The starting design was a 67-residue, three-helix minibinder modelled against a prolyl 4-hydroxylase alpha subunit domain-containing protein from Pseudomonadota. Every structure and binding outcome described here was computed, not measured.

Target: MSAHSPFVEARPVGGRRLFVVDGLFKPDFVRALHVILLRQSFSLSDYDTEATERIRHWKSEFPPVFFAANPLLQVWHDMVVAKTTELFAGSTLVLDRVHANAHLFGDHQHAHIDTNPGVTAIYYANPEWQDDWQGETIFYALNGEPWHALAPKPGRLAVFEGNIVHRGGVPARSCFTARLSVAFKFTGS

Starting design: QEIDPEAARRMLRYWEEYYRIDQDPNATPEERERAEEARREFLRLLAEIYGKTEEEAEELLEDKGFL

Here is the predicted structure of the unmutated complex.
Amino acid sequence: MSAHSPFVEARPVGGRRLFVVDGLFKPDFVRALHVILLRQSFSLSDYDTEATERIRHWKSEFPPVFFAANPLLQVWHDMVVAKTTELFAGSTLVLDRVHANAHLFGDHQHAHIDTNPGVTAIYYANPEWQDDWQGETIFYALNGEPWHALAPKPGRLAVFEGNIVHRGGVPARSCFTARLSVAFKFTGS
Amino acid sequence: QEIDPEAARRMLRYWEEYYRIDQDPNATPEERERAEEARREFLRLLAEIYGKTEEEAEELLEDKGFL
């Protein structure tokens, strides 16, 4: 019964671990959380590399007090952390920061890594996503080829080694909502 | 960070057992009983971890669609 989680699919990238977690959160919860996250303040302050610093996208930082002020947010946070730790059992992970990114049509995110060593968990926060809206997160193989495209499906987690080159997709012009994601970034010390 | 990692992991495991079965329209009566037990254990752990009664925890989670 409990030998494997039914919610997890492994999609390795050149021997480095990438896990896709679907169906862990109920649709009604994804909708309720989305409302809370959209009410947060976003600033045009995030960028991906020093070389691309002038191309910015929207970010909201979530310090520990954000979660502590709302038991529902704390439960969500703790379940993401627990799932990440479970998937990377054998590593000593320390959660460094949590932030949301919002991308609108016309925004841009460059391919980058998050940490080395480390782990990132991305929660996809939109309560609805149509395939035609695009916005896939692209993960790149070591040779630079795009390898996996992950749709930002409602309530999905992507949990991966922080040295995997990736970029968040931006929604196509047919999408009138912001693509919202929350990154939990862990160092592997 | 103050949460016990082992307690959080047990909470997650009970949640997964419950929700996997809850989503299965073909679950047997025996499976549904196990899911209900897992649901109760999830709520008990959540209440203990966050300093709530089980009733408070259940109400919070149901109101916001988690449960």

Binder helix 1 supplied much of the interface. Its M11, L12 and W15 gathered around target M79, while E16 and D22 formed salt bridges with target K83 and K26. In helix 2, L46 and Y50 covered target V75; helix 3 lay against target P71 and L72; and the C-terminal tail reached target F29. Throughout, residues belong to the binder unless marked as the target's.

## Variant 1

Q23→H + G65→V replaced a glutamine that grazed target F7 and G23 and a glycine hydrogen-bonded, backbone to backbone, with target F29. Judged against the starting baseline, the pair conferred greatly diminished predicted binding. No reliable pose emerged; valine may have hindered a tail conformation accessible to glycine.

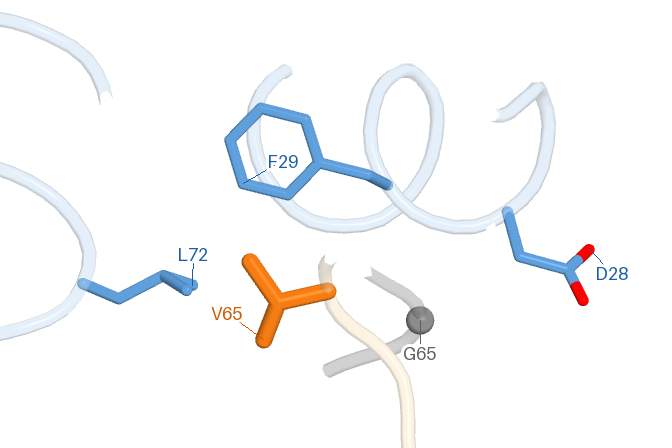
G65→V laid onto the baseline pose, with the old residue gray, the new one orange, and target D28, F29 and L72 blue. Only one of the repeated predictions is pictured each time, with dashes for its possible hydrogen bonds; a bond that most other predictions lack is treated as absent in the text.

## Variant 2

In R20→E + L67→F, the arginine had rested on target P6, and the leucine's backbone had hydrogen-bonded to target K26. With these edits in the binder, predicted affinity fell sharply. Placement was uncertain, and either the charge reversal or the bulkier terminus could have been responsible.

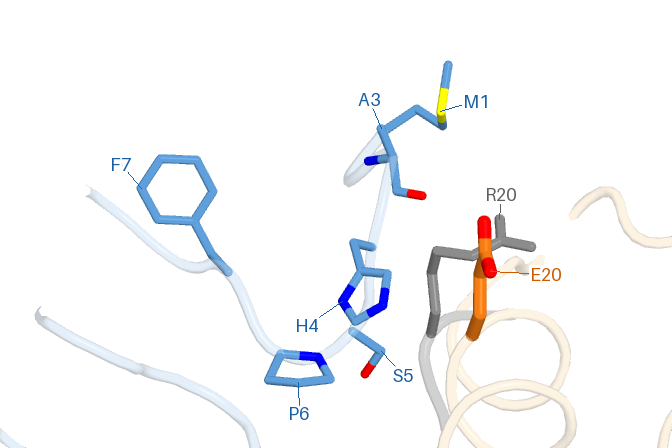
R20→E near target S5, P6 and F7.

## Variant 3

E16→V + F66→Q altered the partner of target K83 and a ring lying among target F25, F29, L72, V75 and M79. By the model's reckoning, this variant was a far weaker binder than the baseline. It could not be placed reliably, plausibly because it removed a salt bridge and offered a polar amide to a hydrophobic patch.

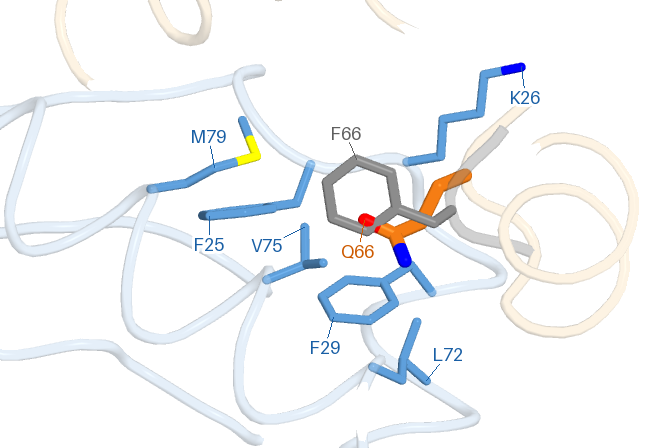
F66→Q laid onto the baseline pose, among target F25, F29, L72, V75 and M79.

## Variant 4

Before W15→A + D22→L + L60→I, the tryptophan touched target M79 and hydrogen-bonded to the target L24 backbone, D22 paired with target K26, and L60 met target P71. Against the baseline, the edits conferred much poorer predicted binding. No dependable pose remained, perhaps reflecting loss of the indole, the salt bridge or both.

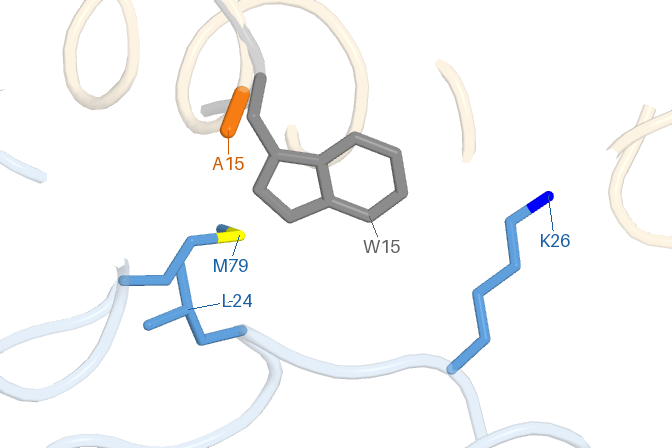
W15→A laid onto the baseline pose, beside target L24, K26 and M79.

## Variant 5

A8→V + K64→G changed an alanine that brushed target A82 and a lysine resting on target L72. With both installed, predicted affinity rose, and this variant became the baseline. V8 lay against target D78 and A82, while G64 only skimmed the target. K52 gained contact with target P71, although I3 lost target D78, Y19 lost target F7, and the D22 salt bridge lapsed. Valine may have filled space that alanine left open, but neither edit was tested alone.

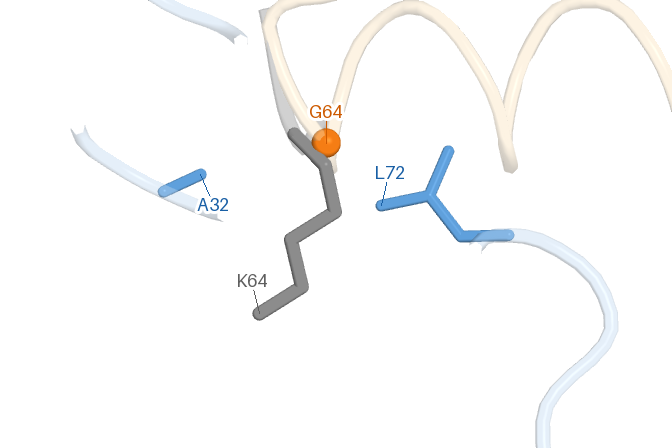
K64→G near target A32 and L72.

## Variant 6

Y19→D + Y50→N + K52→A removed a ring spanning target G23 to K26, another that covered target Q74 and V75 and hydrogen-bonded to target D78, and the lysine on target P71. The model rated this variant far weaker than the baseline. It had no clear pose; short polar side chains probably could not replace the aromatic surfaces.

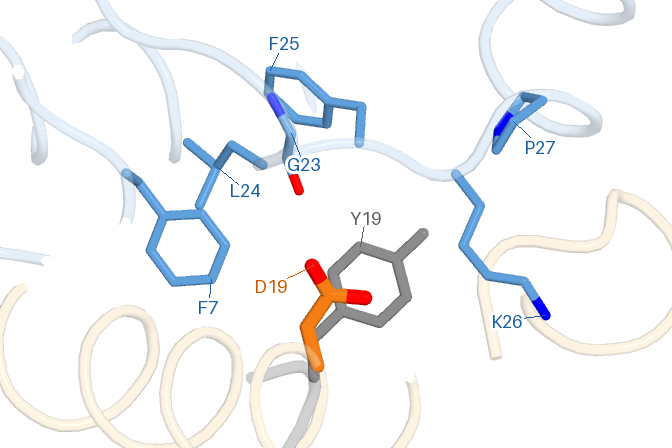
Y19→D laid onto the baseline pose, near target G23, L24, F25 and K26.

## Variant 7

Y19→V + L46→F + F66→M changed the ring along target G23 to K26, the leucine on target V75, and the ring then touching target F25, F29 and M79. Judged against the baseline, the edits conferred improved predicted binding, and all were carried forward.

V19 contacted target F7 and K26, and F46 spanned target P71 and V75. M66 lay against target F29 and V75, its backbone taking over from L67 in hydrogen-bonding to target K26. Y18 also bonded to that lysine, while M11 gained target V75 and L12 regained target M79. Redistributing bulk while staying hydrophobic may have improved the fit, though no single edit could be credited.

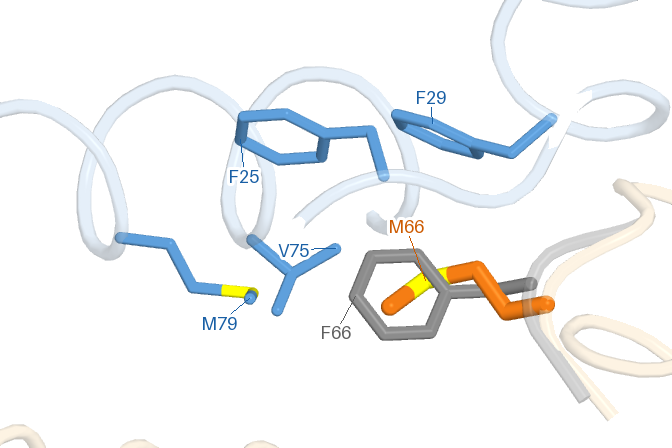
F66→M among target F25, F29, V75 and M79.

## Variant 8

E16→V + D22→Y replaced the acids paired with target K83 and K26, the latter bridge having returned in the new baseline. Once they were substituted, predicted affinity dropped steeply. No trustworthy pose was found, consistent with those lysines favoring acidic partners.

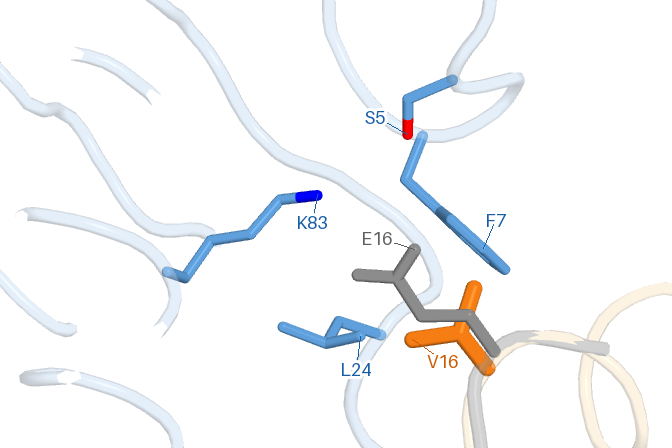
E16→V laid onto the baseline pose, near target S5, F7, L24 and K83.

## Variant 9

In W15→A + Q23→A + R32→E, the first two residues had hydrogen-bonded to the backbone of target L24 and G23, respectively, whereas R32 had no lasting contact. The variant was computed to bind far more weakly than the baseline. Its position was unresolved, and loss of the tryptophan was again a plausible contributor.

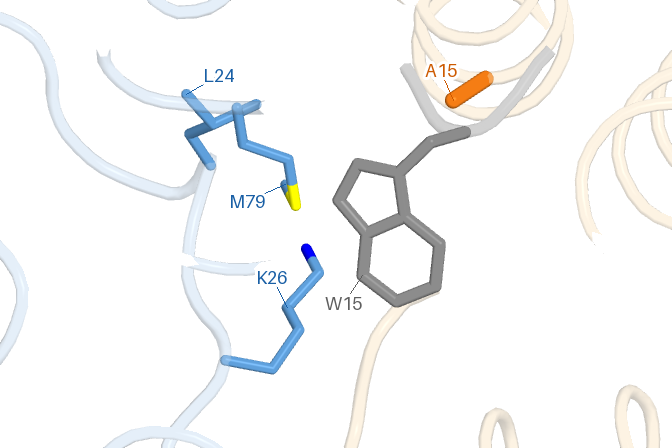
W15→A beside target L24, K26 and M79.

## Variant 10

D22→K + Y50→H reversed the charge facing target K26 and shrank the ring on target Q74, V75 and D78. Relative to the baseline, the pair conferred greatly diminished predicted binding. K22 made no stable contact, and Y18 also lost target K26. H50 kept the hydrogen bond to target D78 but left target V75. Repulsion between lysines and reduced ring coverage may both have contributed.

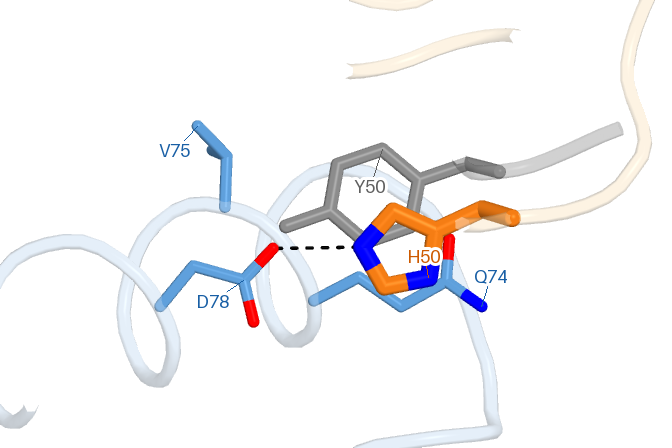
Y50→H beside target Q74, V75 and D78.

## Variant 11

W15→H + E16→V changed neighbors that together engaged target F7, L24, K26, M79 and K83. When they were introduced, modelled affinity fell substantially. H15 retained the hydrogen bond to target L24 and contact with target M79, but not target K26, while V16 kept only target F7. That hydrogen bond was apparently insufficient without the surrounding packing and salt bridge.

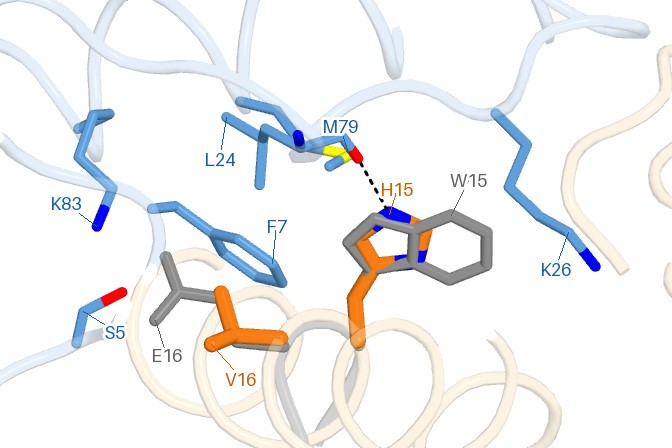
W15→H + E16→V near target F7, L24, K26, M79 and K83.

## Variant 12

Q23→H + G64→S replaced the glutamine bonded to the target G23 backbone and the glycine lightly touching target D28, F29, A32 and L72. By the model's reckoning, the variant was much weaker than the baseline. H23 lost the hydrogen bond, S64 settled on target L72, and W15 and V19 lost target K26. Loosening along helix 1 may have outweighed the new contacts.

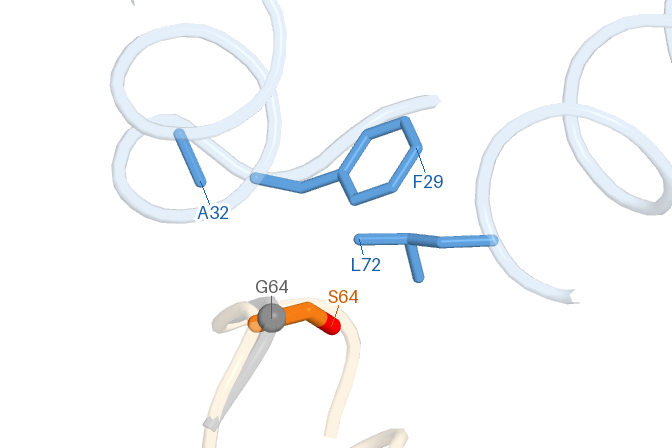
G64→S near target F29, A32 and L72.

## Variant 13

Q23→T + G65→F altered residues hydrogen-bonded to the backbone of target G23 and F29. Compared with the baseline, the edits conferred far poorer predicted binding. As with G65→V, no credible pose emerged, suggesting that the tail needed glycine, although both variants also changed Q23.

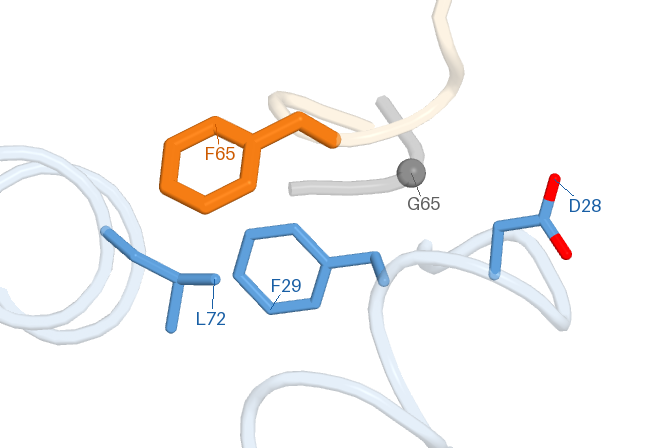
G65→F near target D28, F29 and L72.

## Variant 14

M11→F + E16→W put aromatic rings in place of the methionine on target V75 and the glutamate paired with target K83. With both in place, expected affinity fell sharply. The pose shifted: W16 lay against target S5, P6, L24 and K83, F11 found no consistent partner, W15 lost its hydrogen bond, and L12 left target A82 and K83. The added bulk probably displaced helix 1.

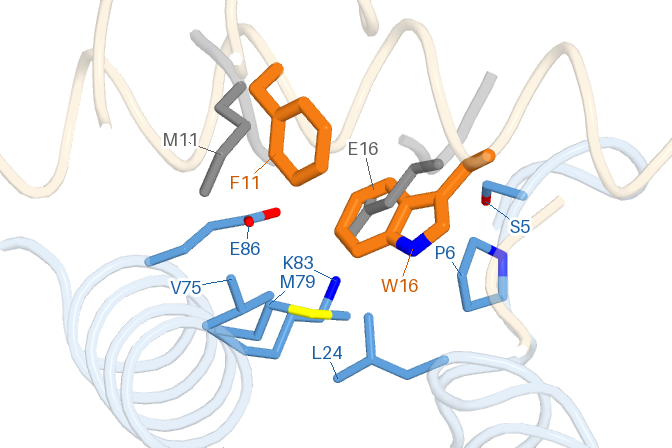
M11→F + E16→W with target S5, P6, L24, V75, M79 and K83.

## Variant 15

I3→F + E16→K + L61→P changed the partner of target K83, along with I3 and L61, which only brushed target D78 and L72. The model judged this variant a far weaker binder than the baseline. It lacked a reliable pose; K16 may have repelled target K83, and proline may have disrupted helix 3.

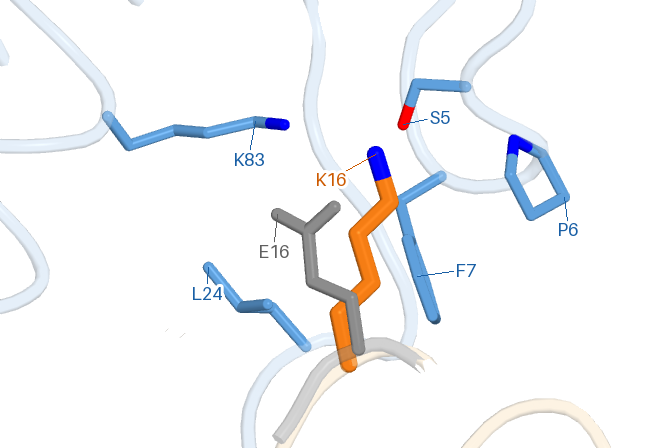
E16→K laid onto the baseline pose, near target F7, L24 and K83.

## Variant 16

V8→R + Y50→H + K52→I replaced the valine on target D78, the tyrosine across target Q74, V75 and D78, and a lysine grazing target P71. Judged against the baseline, the edits conferred diminished predicted binding. R8 formed a salt bridge with target D78 and touched target V81 and A82, but H50 again lost target V75, and I52 made no persistent contact. The new bridge may have partly offset the smaller ring.

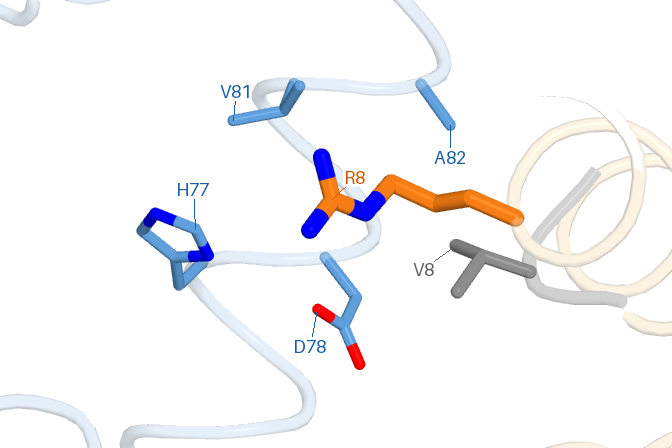
V8→R near target D78, V81 and A82.

## The final design

Variant 7 was the best overall, carrying A8→V + Y19→V + L46→F + K64→G + F66→M. Its interface was modelled with confidence, and its predicted binding far exceeded that of the start.

Final design: QEIDPEAVRRMLRYWEEYVRIDQDPNATPEERERAEEARREFLRLFAEIYGKTEEEAEELLEDGGML

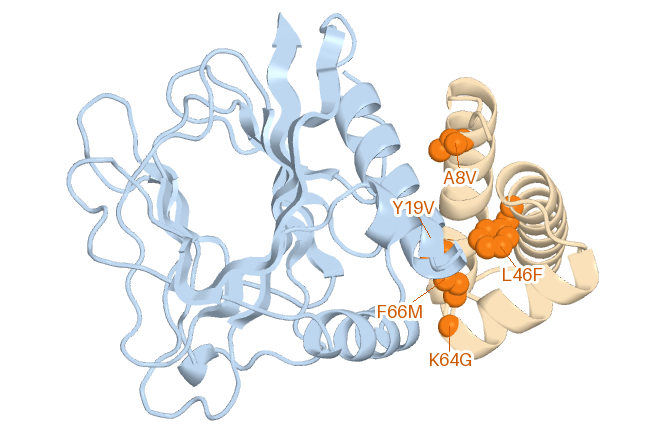
The final complex, with the target pale blue, the binder pale orange, and side chains differing from the start as orange spheres.

Because edits always came in groups, the preferences of individual positions remained inferences. The predictions favored hydrophobic coverage of the target helix from P71 to K83, supplied by binder V8, M11, L12, W15, F46, Y50 and L60, with nonpolar side chains at 19 and 66 meeting target F7 and F29. They favored large rings that also donate hydrogen bonds at 15 and 50, acids at 16 and 22 opposite target K83 and K26, glutamine at 23 for the target backbone, and glycines at 64 and 65. They disfavored shrinking W15 or Y50, removing or reversing either acidic charge, placing small polar groups at 19 or an amide at 66, and adding bulk at 65.